Student: A phenylalanine at the start of a helix sits in the middle of this site on ClpS, the ATP-dependent Clp protease adaptor from a Bacteroidales bacterium. The binder is a nanobody, numbered sequentially along its chain.

The target sequence, possibly a single domain, is MKTSPKKQENIHISNRTEHCLILHNDSKNTFEFIIESLVDLCHHDPYQASQCALIAHYKGKCDIKKGMLEDLELLVKSFNKRGIVVTIE

The starting design is QVQLVESGGGLVQAGGSLRLSCVVSGSSFSLHTYGWYRQAPGKQRELVAAITSGGYTFYVDSVKGRFTISKDNAKKTVYLQMNSLKPEDTADYFCNLILRIDADSGVWGQGTQVTVSS

This is the structural model for those sequences.
Amino acid sequence: MKTSPKKQENIHISNRTEHCLILHNDSKNTFEFIIESLVDLCHHDPYQASQCALIAHYKGKCDIKKGMLEDLELLVKSFNKRGIVVTIE
Amino acid sequence: QVQLVESGGGLVQAGGSLRLSCVVSGSSFSLHTYGWYRQAPGKQRELVAAITSGGYTFYVDSVKGRFTISKDNAKKTVYLQMNSLKPEDTADYFCNLILRIDADSGVWGQGTQVTVSS
């Protein structure tokens, strides 16, 4: 029986969809600070962090982590606290 | 003040090789990220390769396996070794100190022309 939409019974409908955290280019942060933050917050190794930062430089944005919406929302707060522009898609 | 001077361009036949050099004046060479970009006539300048302060490299798909970026901290020089050159690699090549993740940030050199004939 499908109840209305407070999500307790169907908790996984939207939350089962993998979401993506997107790093955007910006004019405020140094390249090295972005790399350091990817290592600190996303646990990228230095190679992966460098690739992500350079893809964002080259293409304007880069997928940096996939996961559940709730986990990514916490990361958005952490990046925003550092002044780094990220979004969830 | 930072200045970048590119050299090593020229005319080369398809399949050939060239090595570009970018001599950087100023302090703190080893602390920066550098990129090689190219611009063909009528096209936007595009990234080709980059090297971070930590020595990690990046290449766009069209040059992977053919081009190698490197640096020599003692000589304050960034290199682009270009092998297996194709006519579509013909462009002005520019060195850039990438200061911010923003595509238009940083300090640019004057460029060096690479022409690849068939």

What surrounds that phenylalanine?

Tutor: It is the target's F31, preceded by a loop from N25 to T30 and neighbored by a helical stretch from P46 to Y58. All structures and binding changes here come from computation, not measurement. Each design is compared with the best so far, the reference.

Student: What does A to S at position 103 do? This CDR3 alanine only grazes the target's H57.

Tutor: Predicted affinity stays about the same. Serine is just as marginal to H57, so its hydroxyl probably has little to offer. The starting design remains the reference.

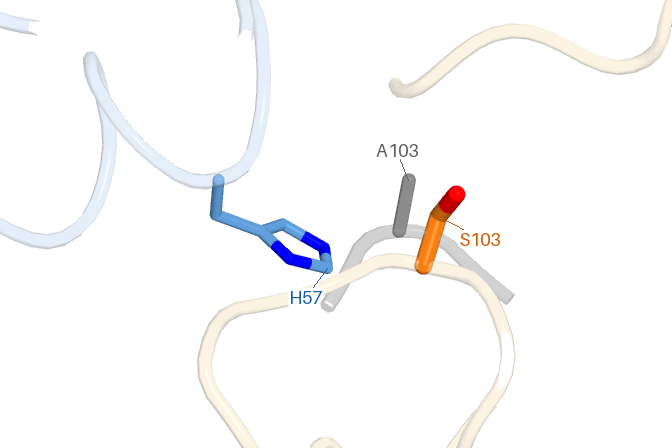
A to S at position 103 beside the target's H57, with the old side chain gray, the new one orange and target residues blue. In every panel, a dashed line is a polar contact in that particular model; the discussion ignores those that don't recur across predictions.

Student: What about T to F at position 33 with T to R at 52? In CDR1, T33 rests against the target's F31 and hydrogen-bonds to E32. In CDR2, T52 skims the target's I35, S50 and L54.

Tutor: Predicted affinity decreases sharply, and no reliable bound arrangement emerges. Both replacements are bulkier, and phenylalanine lacks threonine's hydroxyl, but either mutation could be responsible.

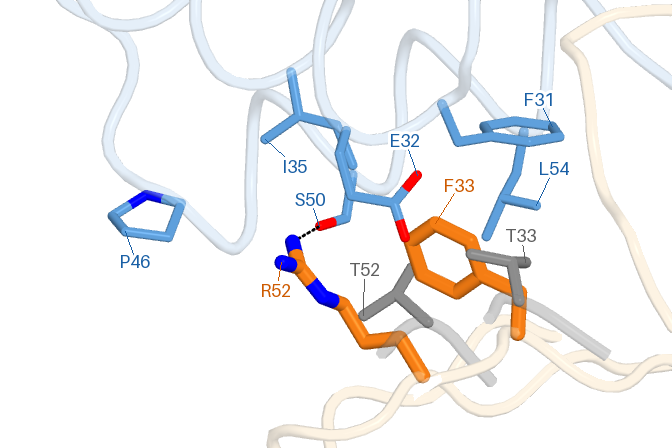
T to F at 33 and T to R at 52, with the target's F31, E32, I35, P46, S50 and L54.

Student: And R to E at position 100? This CDR3 arginine lies against the target's S27 and K28.

Tutor: There is a large decrease in predicted affinity, with no trustworthy model of the complex. Glutamate might seem a good partner for K28, but it is shorter than arginine, and the target's acidic D26 is also nearby.

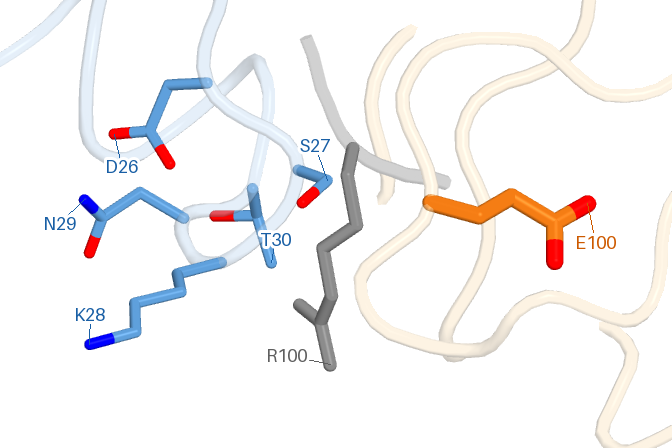
R to E at 100, beside the target's loop from D26 to T30.

Student: Next is L to S at position 31, in CDR1. The leucine hardly reaches the target's E32.

Tutor: Predicted affinity increases, making this the reference. Serine hardly reaches E32 either, while the binder's I101 trades contact with the target's A53 for L23. A small polar residue may suit this peripheral spot better than a greasy one, though the contacts do not establish why.

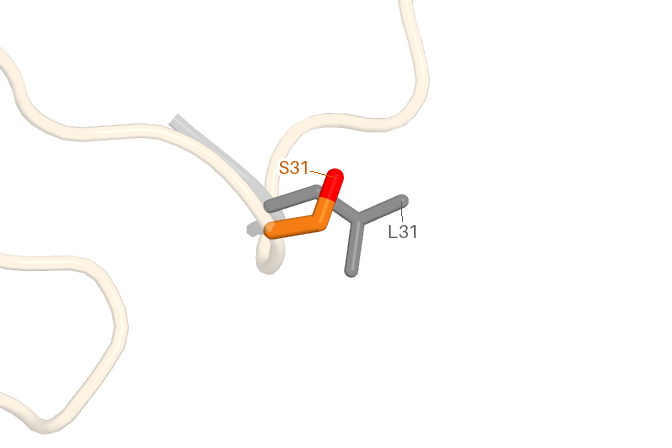
L to S at 31, with no target residue near enough to draw.

Student: How about S to H at position 53 with F to Y at 58, both in CDR2? S53 brushes the target's E32, and F58 sits against the target's L54, I55 and Y58.

Tutor: The pair decreases predicted affinity greatly. Histidine packs against E32, but the new tyrosine loses the target's Y58, and the binder's I101 loses L23. A hydroxyl may be unwelcome on that hydrophobic patch, or histidine may be too large; the effects cannot be separated.

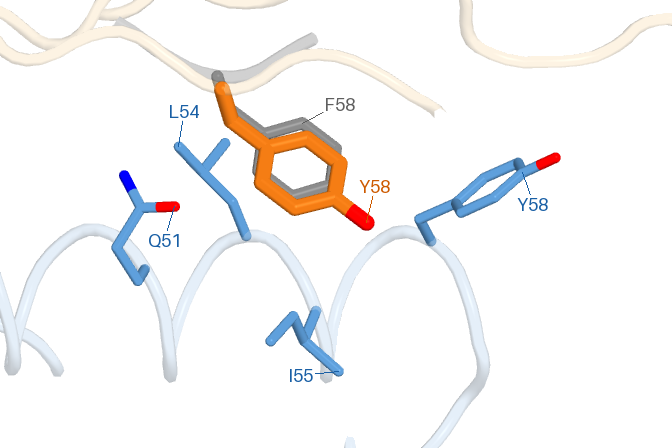
F to Y at 58, facing the target's Q51, L54, I55 and Y58.

Student: Suppose we take T to Y at position 33 and T to I at 52. In the reference, T33 touches the target's F31 and hydrogen-bonds to E32, while T52 contacts the target's I35.

Tutor: Predicted affinity decreases steeply. Tyrosine lies against F31 and E32 without the hydrogen bonds, and isoleucine meets the target's S50 instead of I35. Despite new contacts elsewhere, the binder's T57 loses its backbone bond to Q51, and its F58 leaves I55. Extra bulk from either mutation may displace CDR2.

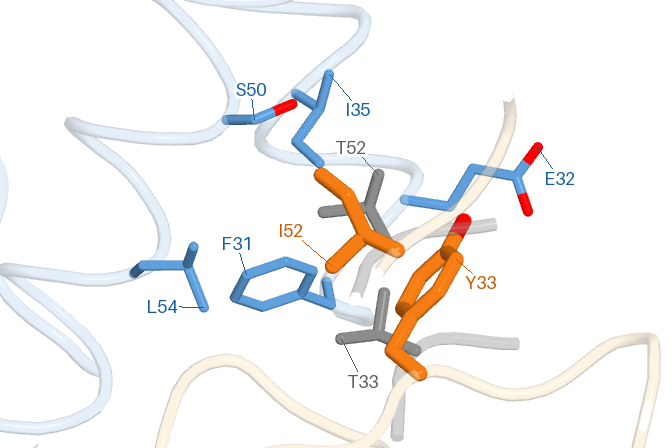
T to Y at 33 and T to I at 52, with the target's F31, E32, I35, S50 and L54.

Student: What comes of D to E at position 102? This CDR3 aspartate makes only glancing contact with the target's N25, S27 and H57.

Tutor: Predicted affinity is essentially unchanged, so the reference stands. Glutamate packs along N25, D26 and S27 and hydrogen-bonds to the backbone of N25 and S27. Those gains may be offset by the cost of ordering a longer, charged side chain.

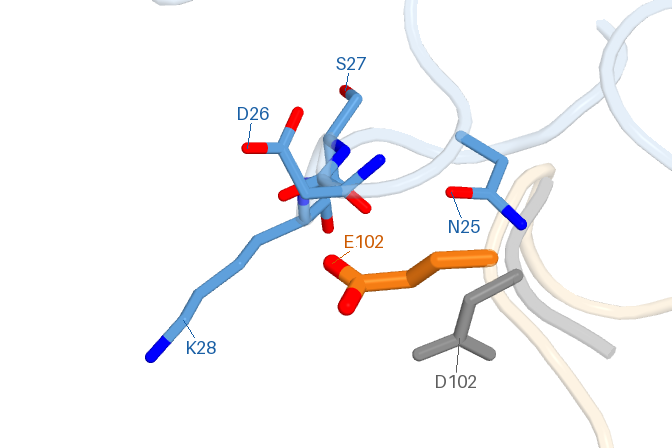
D to E at 102, beside the target's N25, D26, S27 and K28.

Student: And A to F at position 50, where the CDR2 alanine rests on the target's L54?

Tutor: A large decrease in predicted affinity follows, and the binder has no dependable placement. Phenylalanine suits leucine chemically, but there is probably no room for a ring where a methyl group already makes contact.

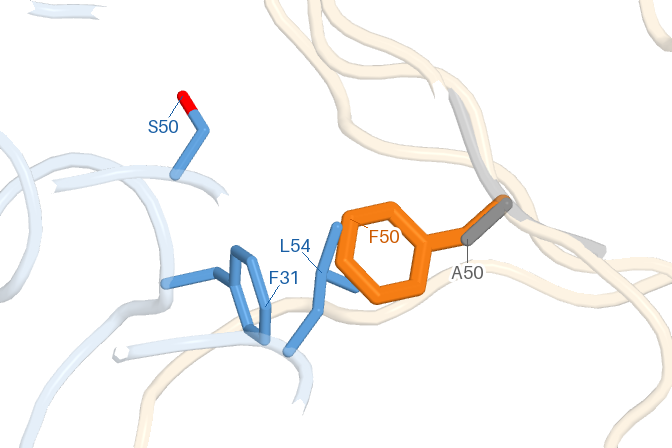
A to F at 50, laid onto the earlier design's pose, with the target's F31, S50 and L54.

Student: Now take S to A at position 53 with A to S at 103. S53 just reaches the target's E32, and A103 skims the target's N25 and H57.

Tutor: Together they increase predicted affinity, and both enter the reference. The new alanine still only brushes E32, and the serine has no lasting target contact. The binder's I101 gains a backbone hydrogen bond with D26, and its D102 packs against N25, so CDR3 may settle better. The mutation at 103 was neutral earlier, which points toward 53, though that mutation is never tested alone.

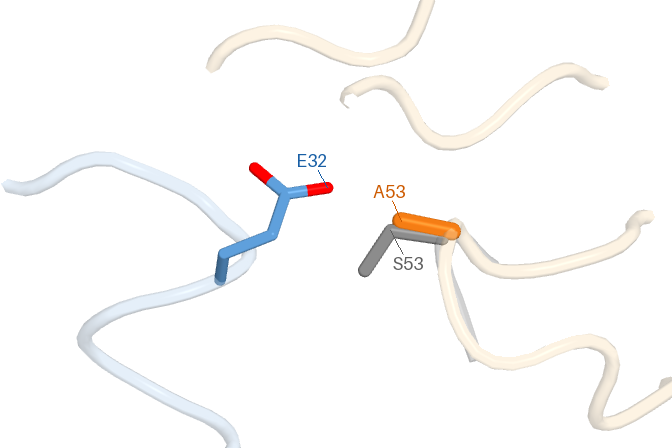
S to A at 53, near the target's E32.

Student: What about A to F at position 53, replacing that light touch on the target's E32?

Tutor: Predicted affinity decreases heavily, and no convincing complex forms in the model. Taken with the histidine design, this suggests little room for a ring here.

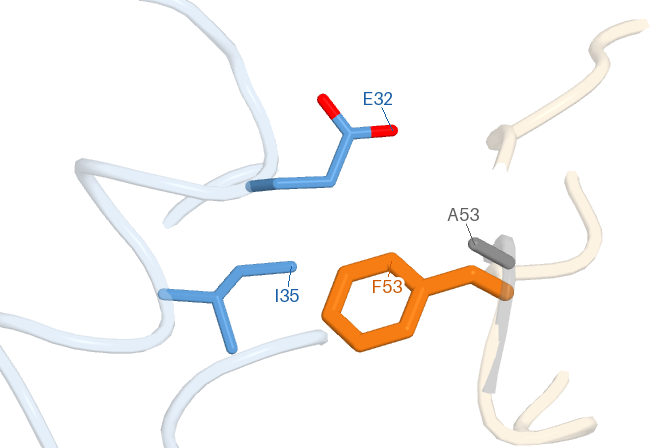
A to F at 53, near the target's E32 and I35.

Student: Next is L to T at position 99, in CDR3. The leucine's backbone hydrogen-bonds to the backbone of the target's F31.

Tutor: This mutation increases predicted affinity and joins the reference. The backbone bond persists, and the binder's I101 stops packing against H57, so added contacts do not explain it. Threonine, branched close to the backbone, may favor the extended shape that such pairing needs.

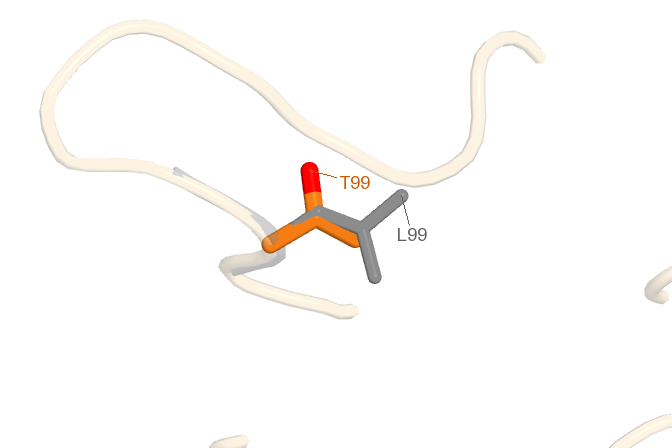
L to T at 99, with no target residue within drawing range.

Student: How do S to N at position 31 and T to Y at 57 fare? S31 grazes the target's E32, and T57, in CDR2, bonds through its backbone to the target's Q51.

Tutor: Predicted affinity decreases. Both contacts survive, while the binder's I101 shifts from the target's L23 back to its A53. That reverses the shift seen when serine arrived at 31, but neither mutation can be singled out.

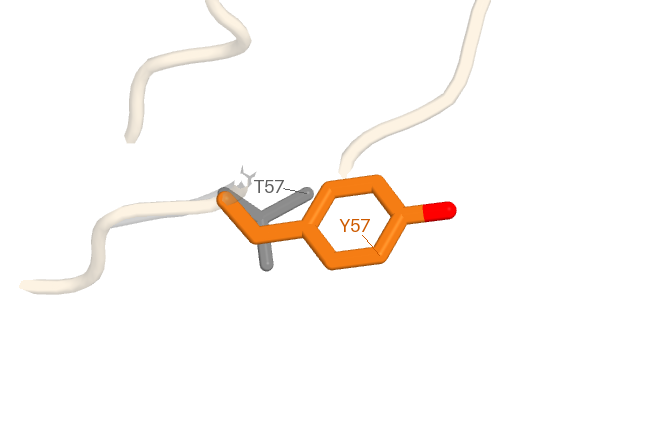
T to Y at 57, with no target residue close enough to show.

Student: And T to N at position 99, where threonine has that backbone bond to the target's F31?

Tutor: The decrease in predicted affinity is large. The bond remains, though the binder's framework residue L47 loses contact with H57. Polarity alone therefore seems not to be threonine's advantage. Asparagine favors extended backbones less than leucine or threonine does, which could explain the order of all three.

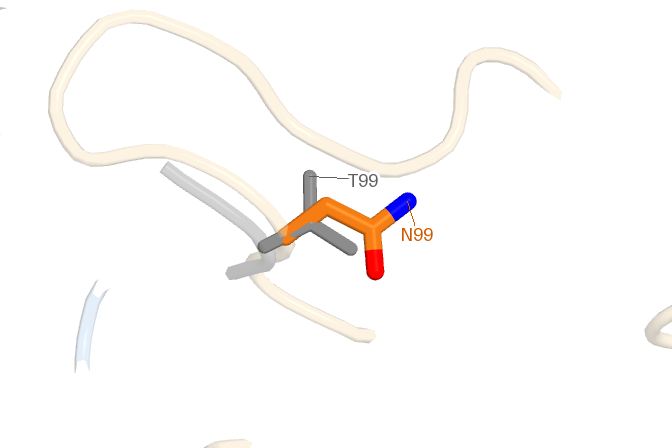
T to N at 99, with no target residue near enough to appear.

Student: What about S to H at position 31 with H to N at 32? Both CDR1 residues barely meet the target's E32.

Tutor: Predicted affinity decreases with this pair. Both replacements remain at the fringe of E32, so the contacts offer no explanation, and either might alter the shape of CDR1.

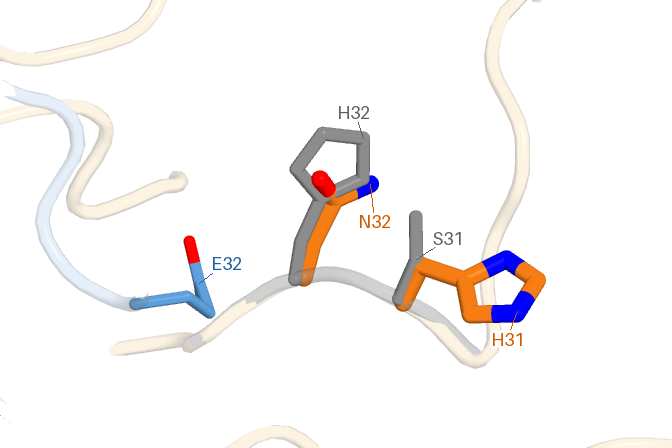
S to H at 31 and H to N at 32, near the target's E32.

Student: Consider I to M at position 101. This CDR3 isoleucine nestles among the target's L23, N25, D26, F31, I34 and A56, with backbone hydrogen bonds to D26 and H57.

Tutor: Predicted affinity decreases substantially. Methionine keeps most of that packing but loses L23, and its backbone pairs with N29 instead of D26. Some contacts appear elsewhere, yet the binder's Y37 and L47 both lose H57. The pocket probably prefers a compact, branched side chain to a long, flexible one.

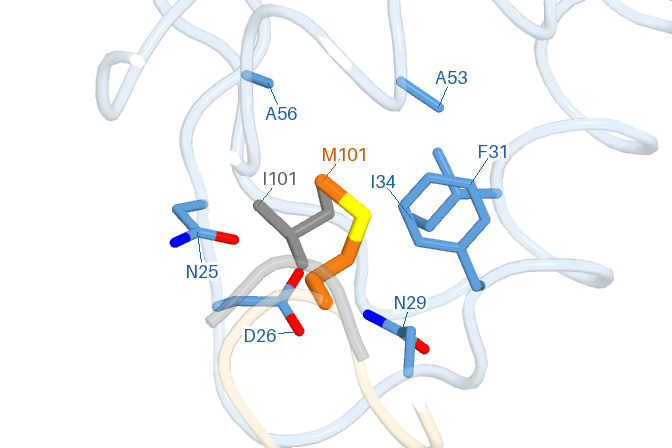
I to M at 101, among the target's N25, D26, N29, F31, I34, A53 and A56.

Student: What does R to E at position 100 do in this reference? Arginine now lies along the target's S27, K28 and N29 and hydrogen-bonds to the backbone of S27 and K28.

Tutor: Predicted affinity again decreases sharply. Glutamate touches S27 and N29 but loses K28 and the hydrogen bonds, and the binder's I101 no longer packs against D26. Arginine probably donates bonds to backbone carbonyls, which a carboxylate cannot do.

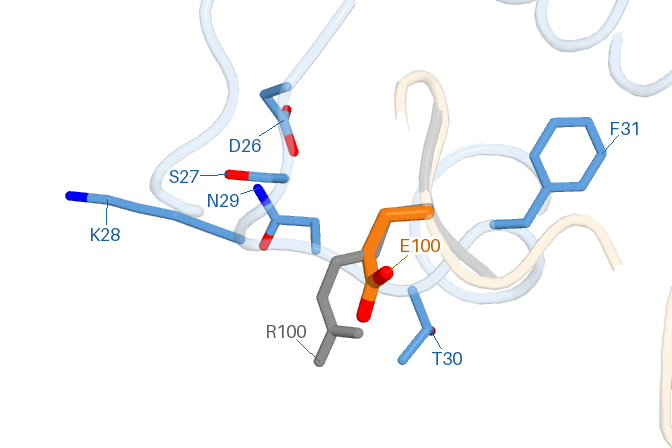
R to E at 100, with the target's residues from D26 to F31.

Student: Which design is best overall?

Tutor: The one carrying L to S at 31, S to A at 53, L to T at 99 and A to S at 103. Its predicted affinity is far above the starting design's, and its interface is modelled with confidence.

Its sequence is QVQLVESGGGLVQAGGSLRLSCVVSGSSFSSHTYGWYRQAPGKQRELVAAITAGGYTFYVDSVKGRFTISKDNAKKTVYLQMNSLKPEDTADYFCNLITRIDSDSGVWGQGTQVTVSS

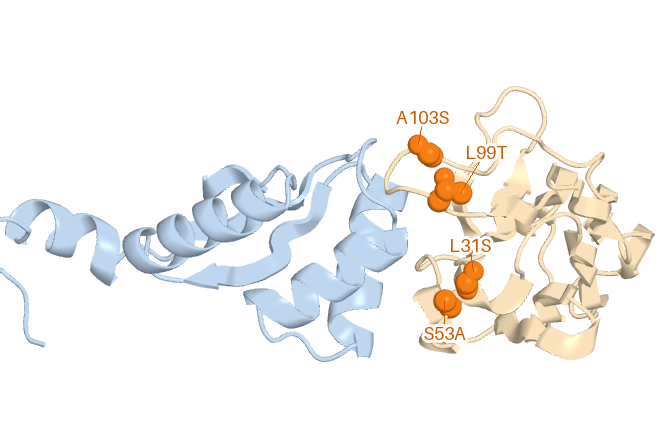
The whole final complex, with the target pale blue, the binder pale orange and the mutated side chains as orange spheres.

Student: So what does this target want from a binder?

Tutor: The predictions favor a CDR3 that fits around the target's F31 and the preceding loop. That means a branched hydrophobic I101 in the pocket, R100 bonding to the loop's backbone, I98 against F31 and H57, and threonine at 99 pairing backbones with F31. The binder's T33 adds hydrogen bonds to E32.

Along the other helical stretch, the modelled interface uses a small A50 and an aromatic F58 against the target's L54. The binder's Y56 covers P46 and Y47, and its T57 backbone bonds to Q51. From the framework, Y37 bonds to the target's H57, while L47 and V60 meet its Y58.

At the edges, the predictions favor small residues at binder positions 31 and 53 and tolerate modest changes at 102 and 103. They disfavor rings at 50 or 53, enlarging 33 and 52 together, asparagine at 99, glutamate at 100 and methionine at 101.